Designing a nanobody against a Brevibacterium META domain

A phenylalanine on one of the target's strands formed the centre of this binding site, with an isoleucine on a nearby loop and polar and charged residues around them. The target was a META domain-containing protein from Brevibacterium, possibly a single domain of it, and the binder was a 121-residue nanobody. Every structure and outcome described here was computed, and none was measured.

Target sequence: MESSQQPTTQEPRSIVGTWGSDEKSHPYLTFSADGRVEGTDGCNGIFTSYEQTNDGAELEPYISTRRACVGIDPWLKDVTRVAMNGDELVAYSGSDRLGVLKREGDTPGPVHS

Starting nanobody: QVQLQESGGGLEQPGGSLRLSCATSGVTVPVYASGWYRQAPGKQRELVATFFIAGRTDYADFVEGRFTISRDNAKNTVYLQMNGLRPEDTAVYYCHAIYIDASIKKVYEYWGQGTQVTVSS

Here is the predicted structure of the unmutated complex.
């Protein structure tokens, strides 16, 4: 029953959780604590694993679904890494910046139909 | 070894209904995406519907609200309820699944052998 310990001065921000865009197609990525990634580019799914980096994650090559979508720009397609920047997650394909997702929470993304 | 087995295809009249089933065996963890594709003679295989592990469902535009994908986790089975069938829905329907093994950083996809759906004209 011991008294208080010295608090840590900082705690690292975790990538675990769901990051998405408020576009109608709702592209998102959900990072699980066990190293899995699942989500969608708004048209087709994104399924793979990741390794955490100091400021984000490196994604393994992913498997997707394969449909055509009319009127959707799947800008998150071919994502290979992400970096946290405040409340934003910046997505990249190699050195190419793809766009930005926002933290939606620590739970999987919302259901869409 | 993961295996997918479709059933429920058959011959139906326009406006009729069919329910396709896809049983999955050989996995000890949930499949991360389950879906249905179809292929008509002389055409490319095309996605019909996807069920994501988190509960999201996506449908091809041509479905137009007529089909519903669902999953029974206790039976490791995904279903496609097909209502309002049209002659252009005639195709072989293939079950599809995606599995992530994070322990070895591998992602796998699997296909069934297909089930024929025929809608008379």
């Amino acid at each position: 029953m011991e008294s208080s310990q010295q608090p840590t001065t900082q705690e690292p921000r975790s990538i675990v959780g769901t990051w998405g865009s408020d576009e109608k197609s709702h592209p998102y990525l959900t990072f699980s604590a066990d190293g899995r990634v699942e989500g969608t580019d708004g048209c087709n799914g994104i399924f793979t694993s990741y390794e955490q980096t100091n400021d984000g994650a490196e994604l393994e090559p992913y498997i997707s679904t394969r449909r055509a979508c009319v009127g959707i720009d799947p800008w998150l397609k071919d994502v290979t890494r992400v970096a946290m920047n405040g409340d934003e997650l910046v997505a990249y394909s190699g050195s190419d910046r793809l766009g930005v997702l926002k933290r939606e929470g620590d739970t999987p993304g919302p259901v869409h139909s | 070894q993961v295996q997918l087995q479709e059933s429920g295809g058959g011959l139906e009249q326009p406006g009729g209904s069919l329910r396709l089933s896809c049983a999955t065996s050989g996995v000890t963890v949930p499949v991360y995406a389950s879906g249905w594709y179809r292929q008509a003679p002389g055409k490319q295989r095309e996605l019909v519907a996807t069920f994501f592990i988190a509960g999201r469902t996506d449908y091809a535009d041509f479905v137009e609200g007529r089909f519903t994908i669902s999953r029974d986790n206790a039976k490791n089975t995904v279903y496609l309820q097909m209502n309002g069938l049209r002659p252009e829905d005639t195709a072989v329907y293939y079950c599809h699944a995606i599995y992530i093994d994070a322990s070895i950083k591998k992602v796998y996809e699997y296909w069934g052998q297909g089930t024929q759906v025929t809608v008379s004209s």

Residues are numbered sequentially along each chain, without an antibody numbering scheme. At the start, all three of the nanobody's binding loops (CDR1, CDR2 and CDR3) touched that phenylalanine, target Phe47. Each variant made one or two swaps in the working design, meaning the best nanobody so far, and was compared with it.

1. Arg56Lys, in CDR2, was predicted to bind much more weakly. The arginine had hydrogen-bonded to the backbone of target Ser25 and His26 and rested on target Thr40, whereas lysine only lay against target Tyr28. Since both carry a positive charge, the loss probably reflected arginine's longer reach and its guanidinium group, which can donate several hydrogen bonds at once.

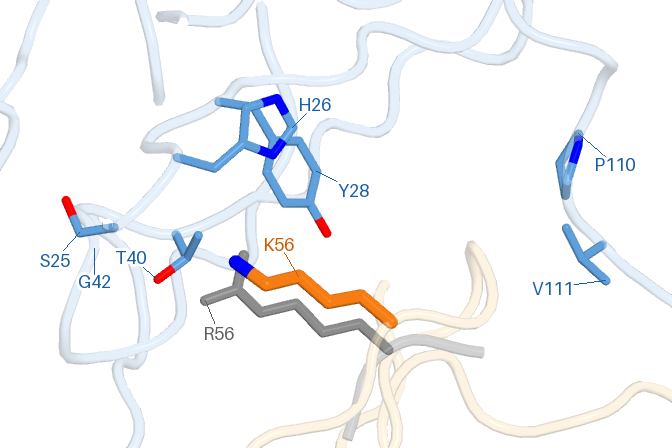
Arg56Lys near target Ser25, His26, Tyr28 and Thr40, with the old side chain gray, the new one orange and target residues blue. The close-ups each come from a single predicted structure, whose polar contacts are dashed; the description keeps to bonds found in a majority of the models.

2. Ala33Ile + Tyr108Lys scored below the working design. In CDR1, isoleucine touched target Phe47 as alanine had, while in CDR3 lysine gave up tyrosine's faint contact with target Ile63. Binder Asp61 gained a salt bridge to target Arg67, but binder Arg56 lost both hydrogen bonds and binder Ile98 left Phe47. Neither swap could be blamed individually.

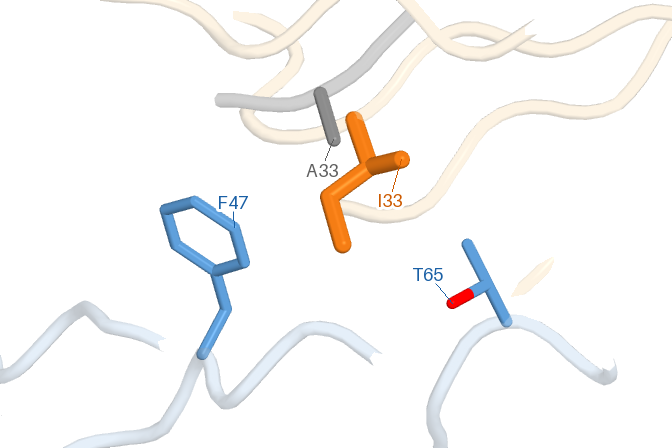
Ala33Ile with target Phe47 and Thr65.

3. Ile100Val, in CDR3, left predicted affinity about the same and was not kept. Valine preserved isoleucine's contacts with target Arg36, Phe47 and Thr48, and added a contact with target Ser49 and a hydrogen bond from its own backbone to Arg36. Isoleucine's extra carbon seemed dispensable, and the added contacts brought no net benefit.

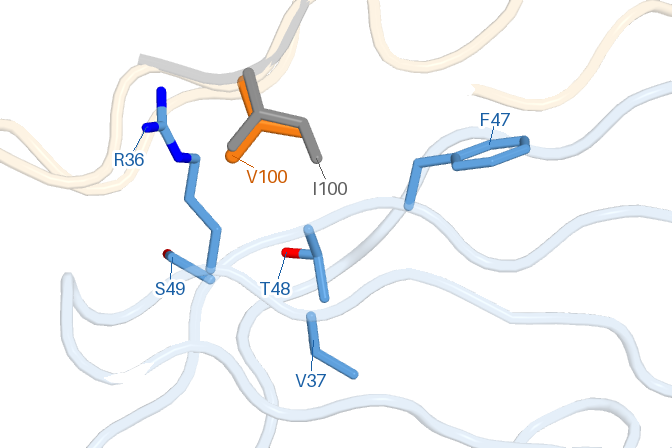
Ile100Val with target Arg36, Phe47, Thr48 and Ser49.

4. Ala33Arg + Phe52Val had a strongly negative predicted effect, and no reliable binding pose emerged. Both original residues had touched target Phe47, and Phe52, in CDR2, had also covered target Gly45. Placing a long, charged side chain against this nonpolar patch while removing an aromatic ring plausibly spoiled the fit, though the two effects could not be separated.

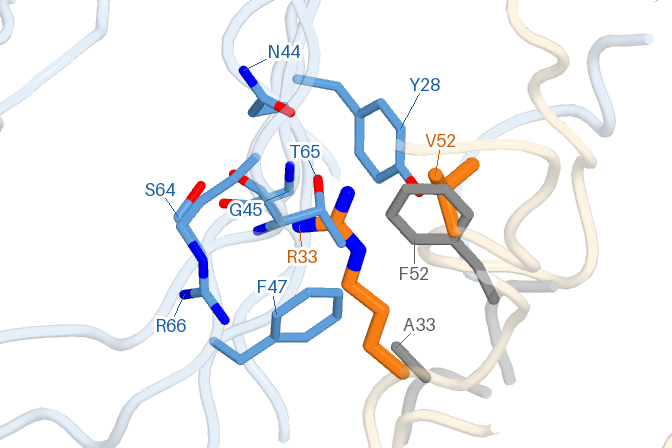
Ala33Arg + Phe52Val laid onto the earlier design's pose, near target Gly45 and Phe47.

5. With Ala54Pro, in CDR2, predicted affinity decreased sharply. Alanine had only grazed target Glu38, and proline did little more, brushing Glu38 and target Val111. Binder Lys105 even gained a hydrogen bond to the backbone of target Tyr50. The contacts did not explain the drop, but proline restricts the backbone and lacks an amide hydrogen, so it may have strained the loop.

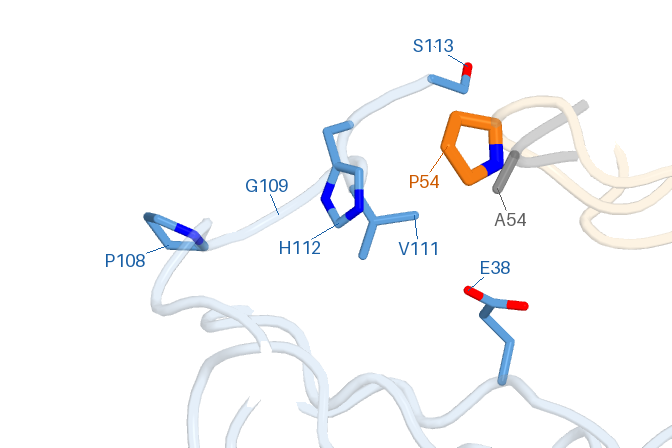
Ala54Pro with target Glu38 and Val111.

6. Ala102Arg + Val107Ile, both in CDR3, scored far below the working design, and the complex could not be modelled with confidence. Ala102 had sat against target Gly35 and Arg36, and Val107 against target Phe47, Thr48 and Ile63. Both swaps added bulk, and the new arginine may also have been repelled by Arg36.

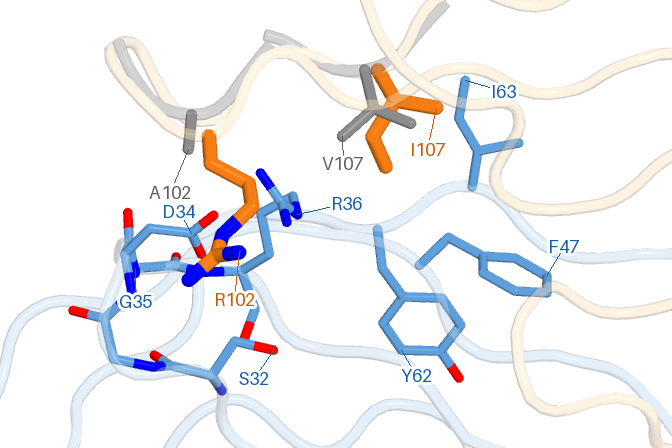
Ala102Arg + Val107Ile laid onto the earlier design's pose, near target Gly35, Arg36, Phe47 and Ile63.

7. Val107Ile alone was predicted to bind more weakly. Isoleucine kept valine's contacts with target Thr48 and Ile63 but exchanged target Phe47 for Tyr62, suggesting that one more carbon shifted it away from the central ring. The loss was smaller than in the preceding pair, so Ala102Arg had probably added harm of its own.

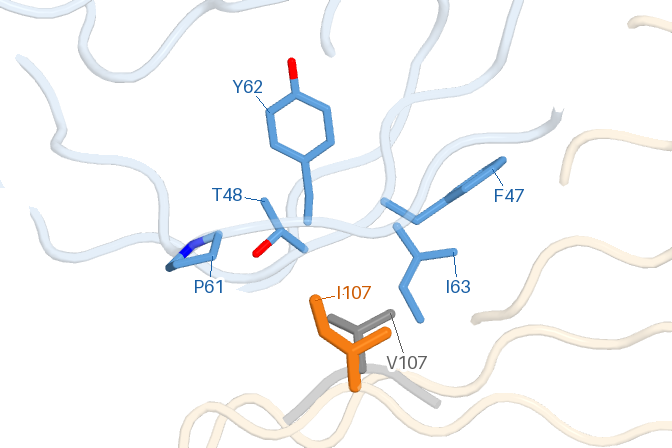
Val107Ile with target Phe47, Thr48, Tyr62 and Ile63.

8. For Ile98Phe, in CDR3, the predicted effect was strongly negative. Phenylalanine touched target Phe47 and Ile63, just as isoleucine had. Farther along the loop, however, binder Val107 lost Ile63 and binder Lys105 lost its salt bridge to target Glu51. The rigid, larger ring seemed to hold its place at its neighbours' expense.

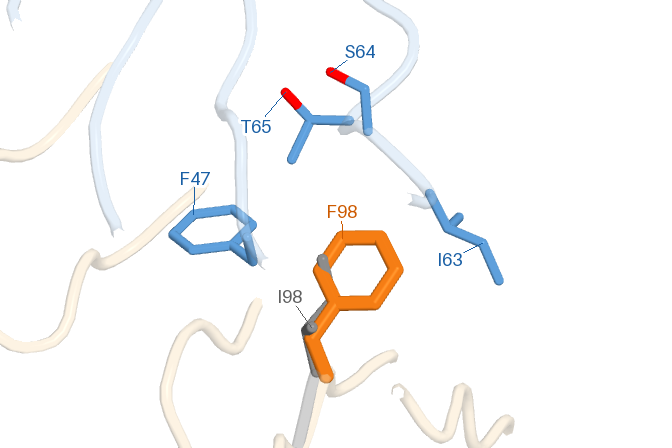
Ile98Phe with target Phe47 and Ile63.

9. Arg56Ser decreased predicted affinity greatly and left the pose uncertain. Serine can form hydrogen bonds, but it was presumably too short to reach the backbone of target Ser25 and His26 or to cover Thr40. Together with the lysine result, this suggested that neither charge nor polarity alone could replace the arginine.

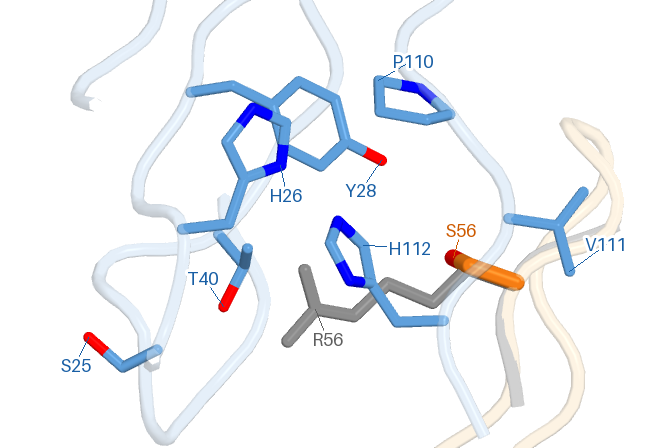
Arg56Ser laid onto the earlier design's pose, near target Ser25, His26 and Thr40.

10. Ile98Lys was predicted to bind far more weakly, with no dependable pose. Lysine put a charge where isoleucine had met the nonpolar side chains of target Phe47 and Ile63, and shielding a charge from water is costly. With phenylalanine also disfavoured, this position appeared to need both nonpolar character and a compact shape.

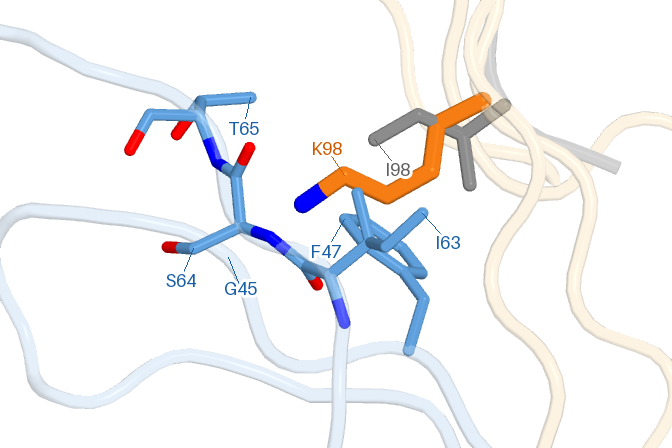
Ile98Lys laid onto the earlier design's pose, near target Phe47 and Ile63.

11. Ala33Leu scored below the working design. Leucine kept alanine's contact with target Phe47 and also reached target Thr65, while binder Ala102 lost touch with target Arg36. Every variant with a larger residue at position 33 had fared worse, which suggested limited room, although only this one tested the position alone.

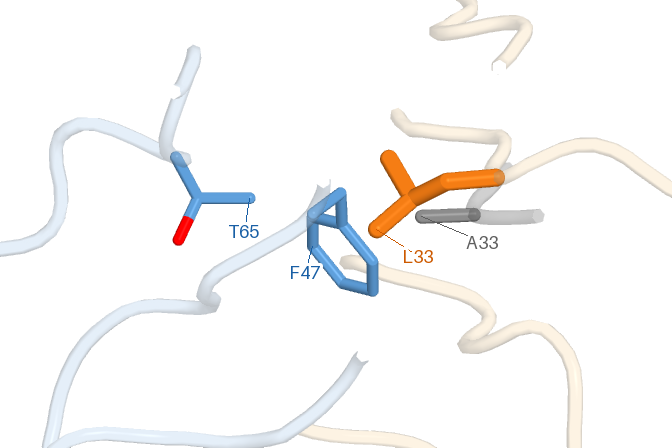
Ala33Leu with target Phe47 and Thr65.

12. Ala54Ser increased predicted affinity and became the working design. Where alanine had only skimmed target Glu38, serine formed a hydrogen bond to target Tyr28. Binder Ile53 also settled against Glu38, and the backbone of binder Ile100 bonded to target Arg36. Those two contacts had appeared with Val107Ile as well, so the Tyr28 bond was the likelier source of the gain. Serine offered a hydroxyl with little added bulk and none of proline's rigidity.

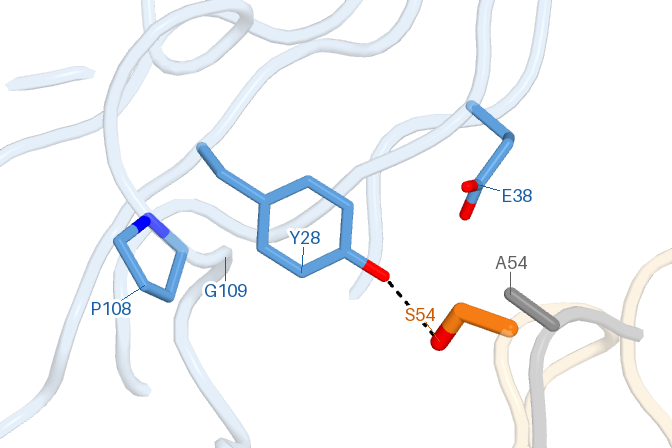
Ala54Ser with target Tyr28 and Glu38.

13. Lys105Val, in CDR3, scored far below the working design, which now carried Ser54, and gave no trustworthy pose. Lysine had lain along target Ser49 and Glu51, and in the starting design it had formed a salt bridge with Glu51. A short, uncharged valine probably could neither span that distance nor complement the acidic side chain.

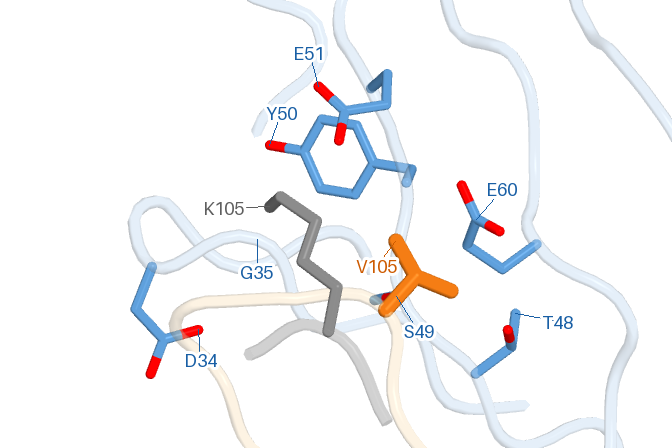
Lys105Val laid onto the earlier design's pose, near target Ser49 and Glu51.

14. Tyr32Leu, in CDR1, was predicted to bind more tightly and was carried forward with Ser54. Tyrosine had hydrogen-bonded to target Arg36 and touched Arg36, Glu38 and Phe47, whereas leucine kept only the packing against Arg36 and Phe47. Binder Ile100 also lost its backbone bond to Arg36, and binder Val107 left Phe47. These losses did not explain the improvement, though a smaller aliphatic side chain may have fitted more easily beside the target's ring.

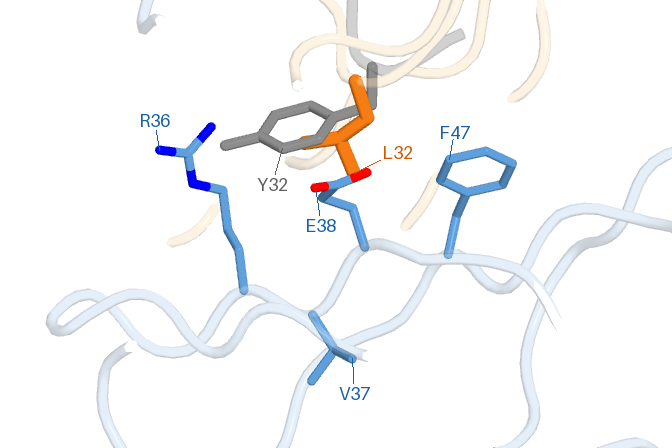
Tyr32Leu with target Arg36, Glu38 and Phe47.

15. Phe52Tyr + Ile100Tyr had a positive predicted effect, and both swaps joined the working design. Tyr52 preserved phenylalanine's contacts with target Thr40, Gly45 and Phe47 and added a hydrogen bond to the Gly45 backbone. Where Ile100 had touched target Arg36 and Thr48, Tyr100 lay along Asp34, Gly35 and Arg36 and bonded to the Asp34 backbone. Binder Val107 regained Phe47, while binder Lys105 lost contacts at target Tyr50 and Glu51. Glycines leave the backbone exposed, which may have suited a flat ring tipped with a hydroxyl, but neither tyrosine was tested alone.

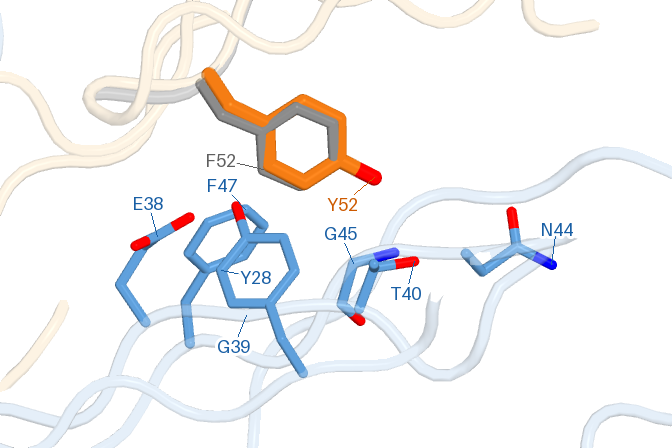
Phe52Tyr with target Thr40, Gly45 and Phe47.

16. With Asp58Tyr, in CDR2, predicted affinity decreased steeply. Aspartate had packed against target Arg67 and formed a salt bridge with it, while tyrosine only brushed target Tyr28, Thr40 and Arg67. Three binder neighbours lost contacts too: Tyr52 with Thr40, Ser54 with Tyr28, and Arg56 with the backbone of target Ser25. Trading a small acid for a bulky ring seemed to unsettle much of the loop.

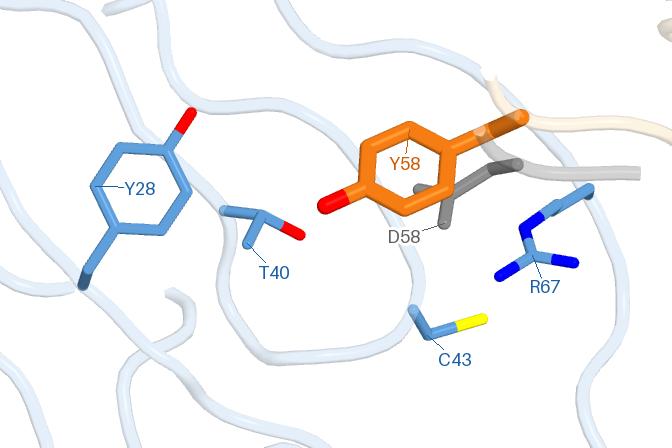
Asp58Tyr with target Tyr28, Thr40 and Arg67.

17. Tyr59Phe, in CDR2, scored level with the working design and was not adopted. Both residues hydrogen-bonded to target Arg67 through their own backbone, which probably explained why the hydroxyl could be removed without apparent cost.

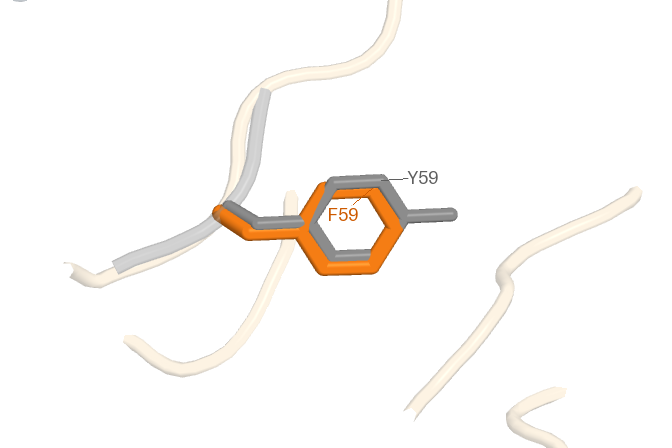
Tyr59Phe, with no target residue close enough to be drawn.

The best design overall carried Tyr32Leu + Phe52Tyr + Ala54Ser + Ile100Tyr. It scored far above the starting nanobody, and its interface was predicted with confidence.

Final nanobody: QVQLQESGGGLEQPGGSLRLSCATSGVTVPVLASGWYRQAPGKQRELVATFYISGRTDYADFVEGRFTISRDNAKNTVYLQMNGLRPEDTAVYYCHAIYYDASIKKVYEYWGQGTQVTVSS

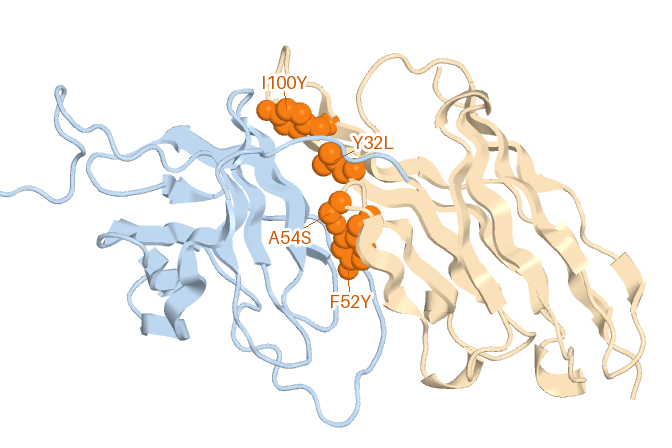
The final complex, with the target pale blue, the binder pale orange and side chains that differ from the start shown as orange spheres.

At the centre of this target, the predictions favoured closely fitted nonpolar side chains around Phe47 and Ile63, supplied by binder Leu32, Ala33, Ile98 and Val107. Around that core they favoured well-placed hydrogen bonds: binder Arg56 to the target backbone at Ser25 and His26, binder Ser54 to target Tyr28 and, as a pair, binder Tyr52 and Tyr100 to the target backbone at Gly45 and Asp34. They also favoured opposite charges at the rim, with binder Asp58 facing target Arg67 and binder Lys105 facing target Glu51.

The predictions disfavoured extra bulk at binder positions 33, 98 and 107, a charge in the nonpolar core, proline at 54 and probably arginine at 102. Every tested replacement of binder Arg56, Asp58 or Lys105 carried a large predicted cost, and even a swap as conservative as arginine to lysine was best avoided.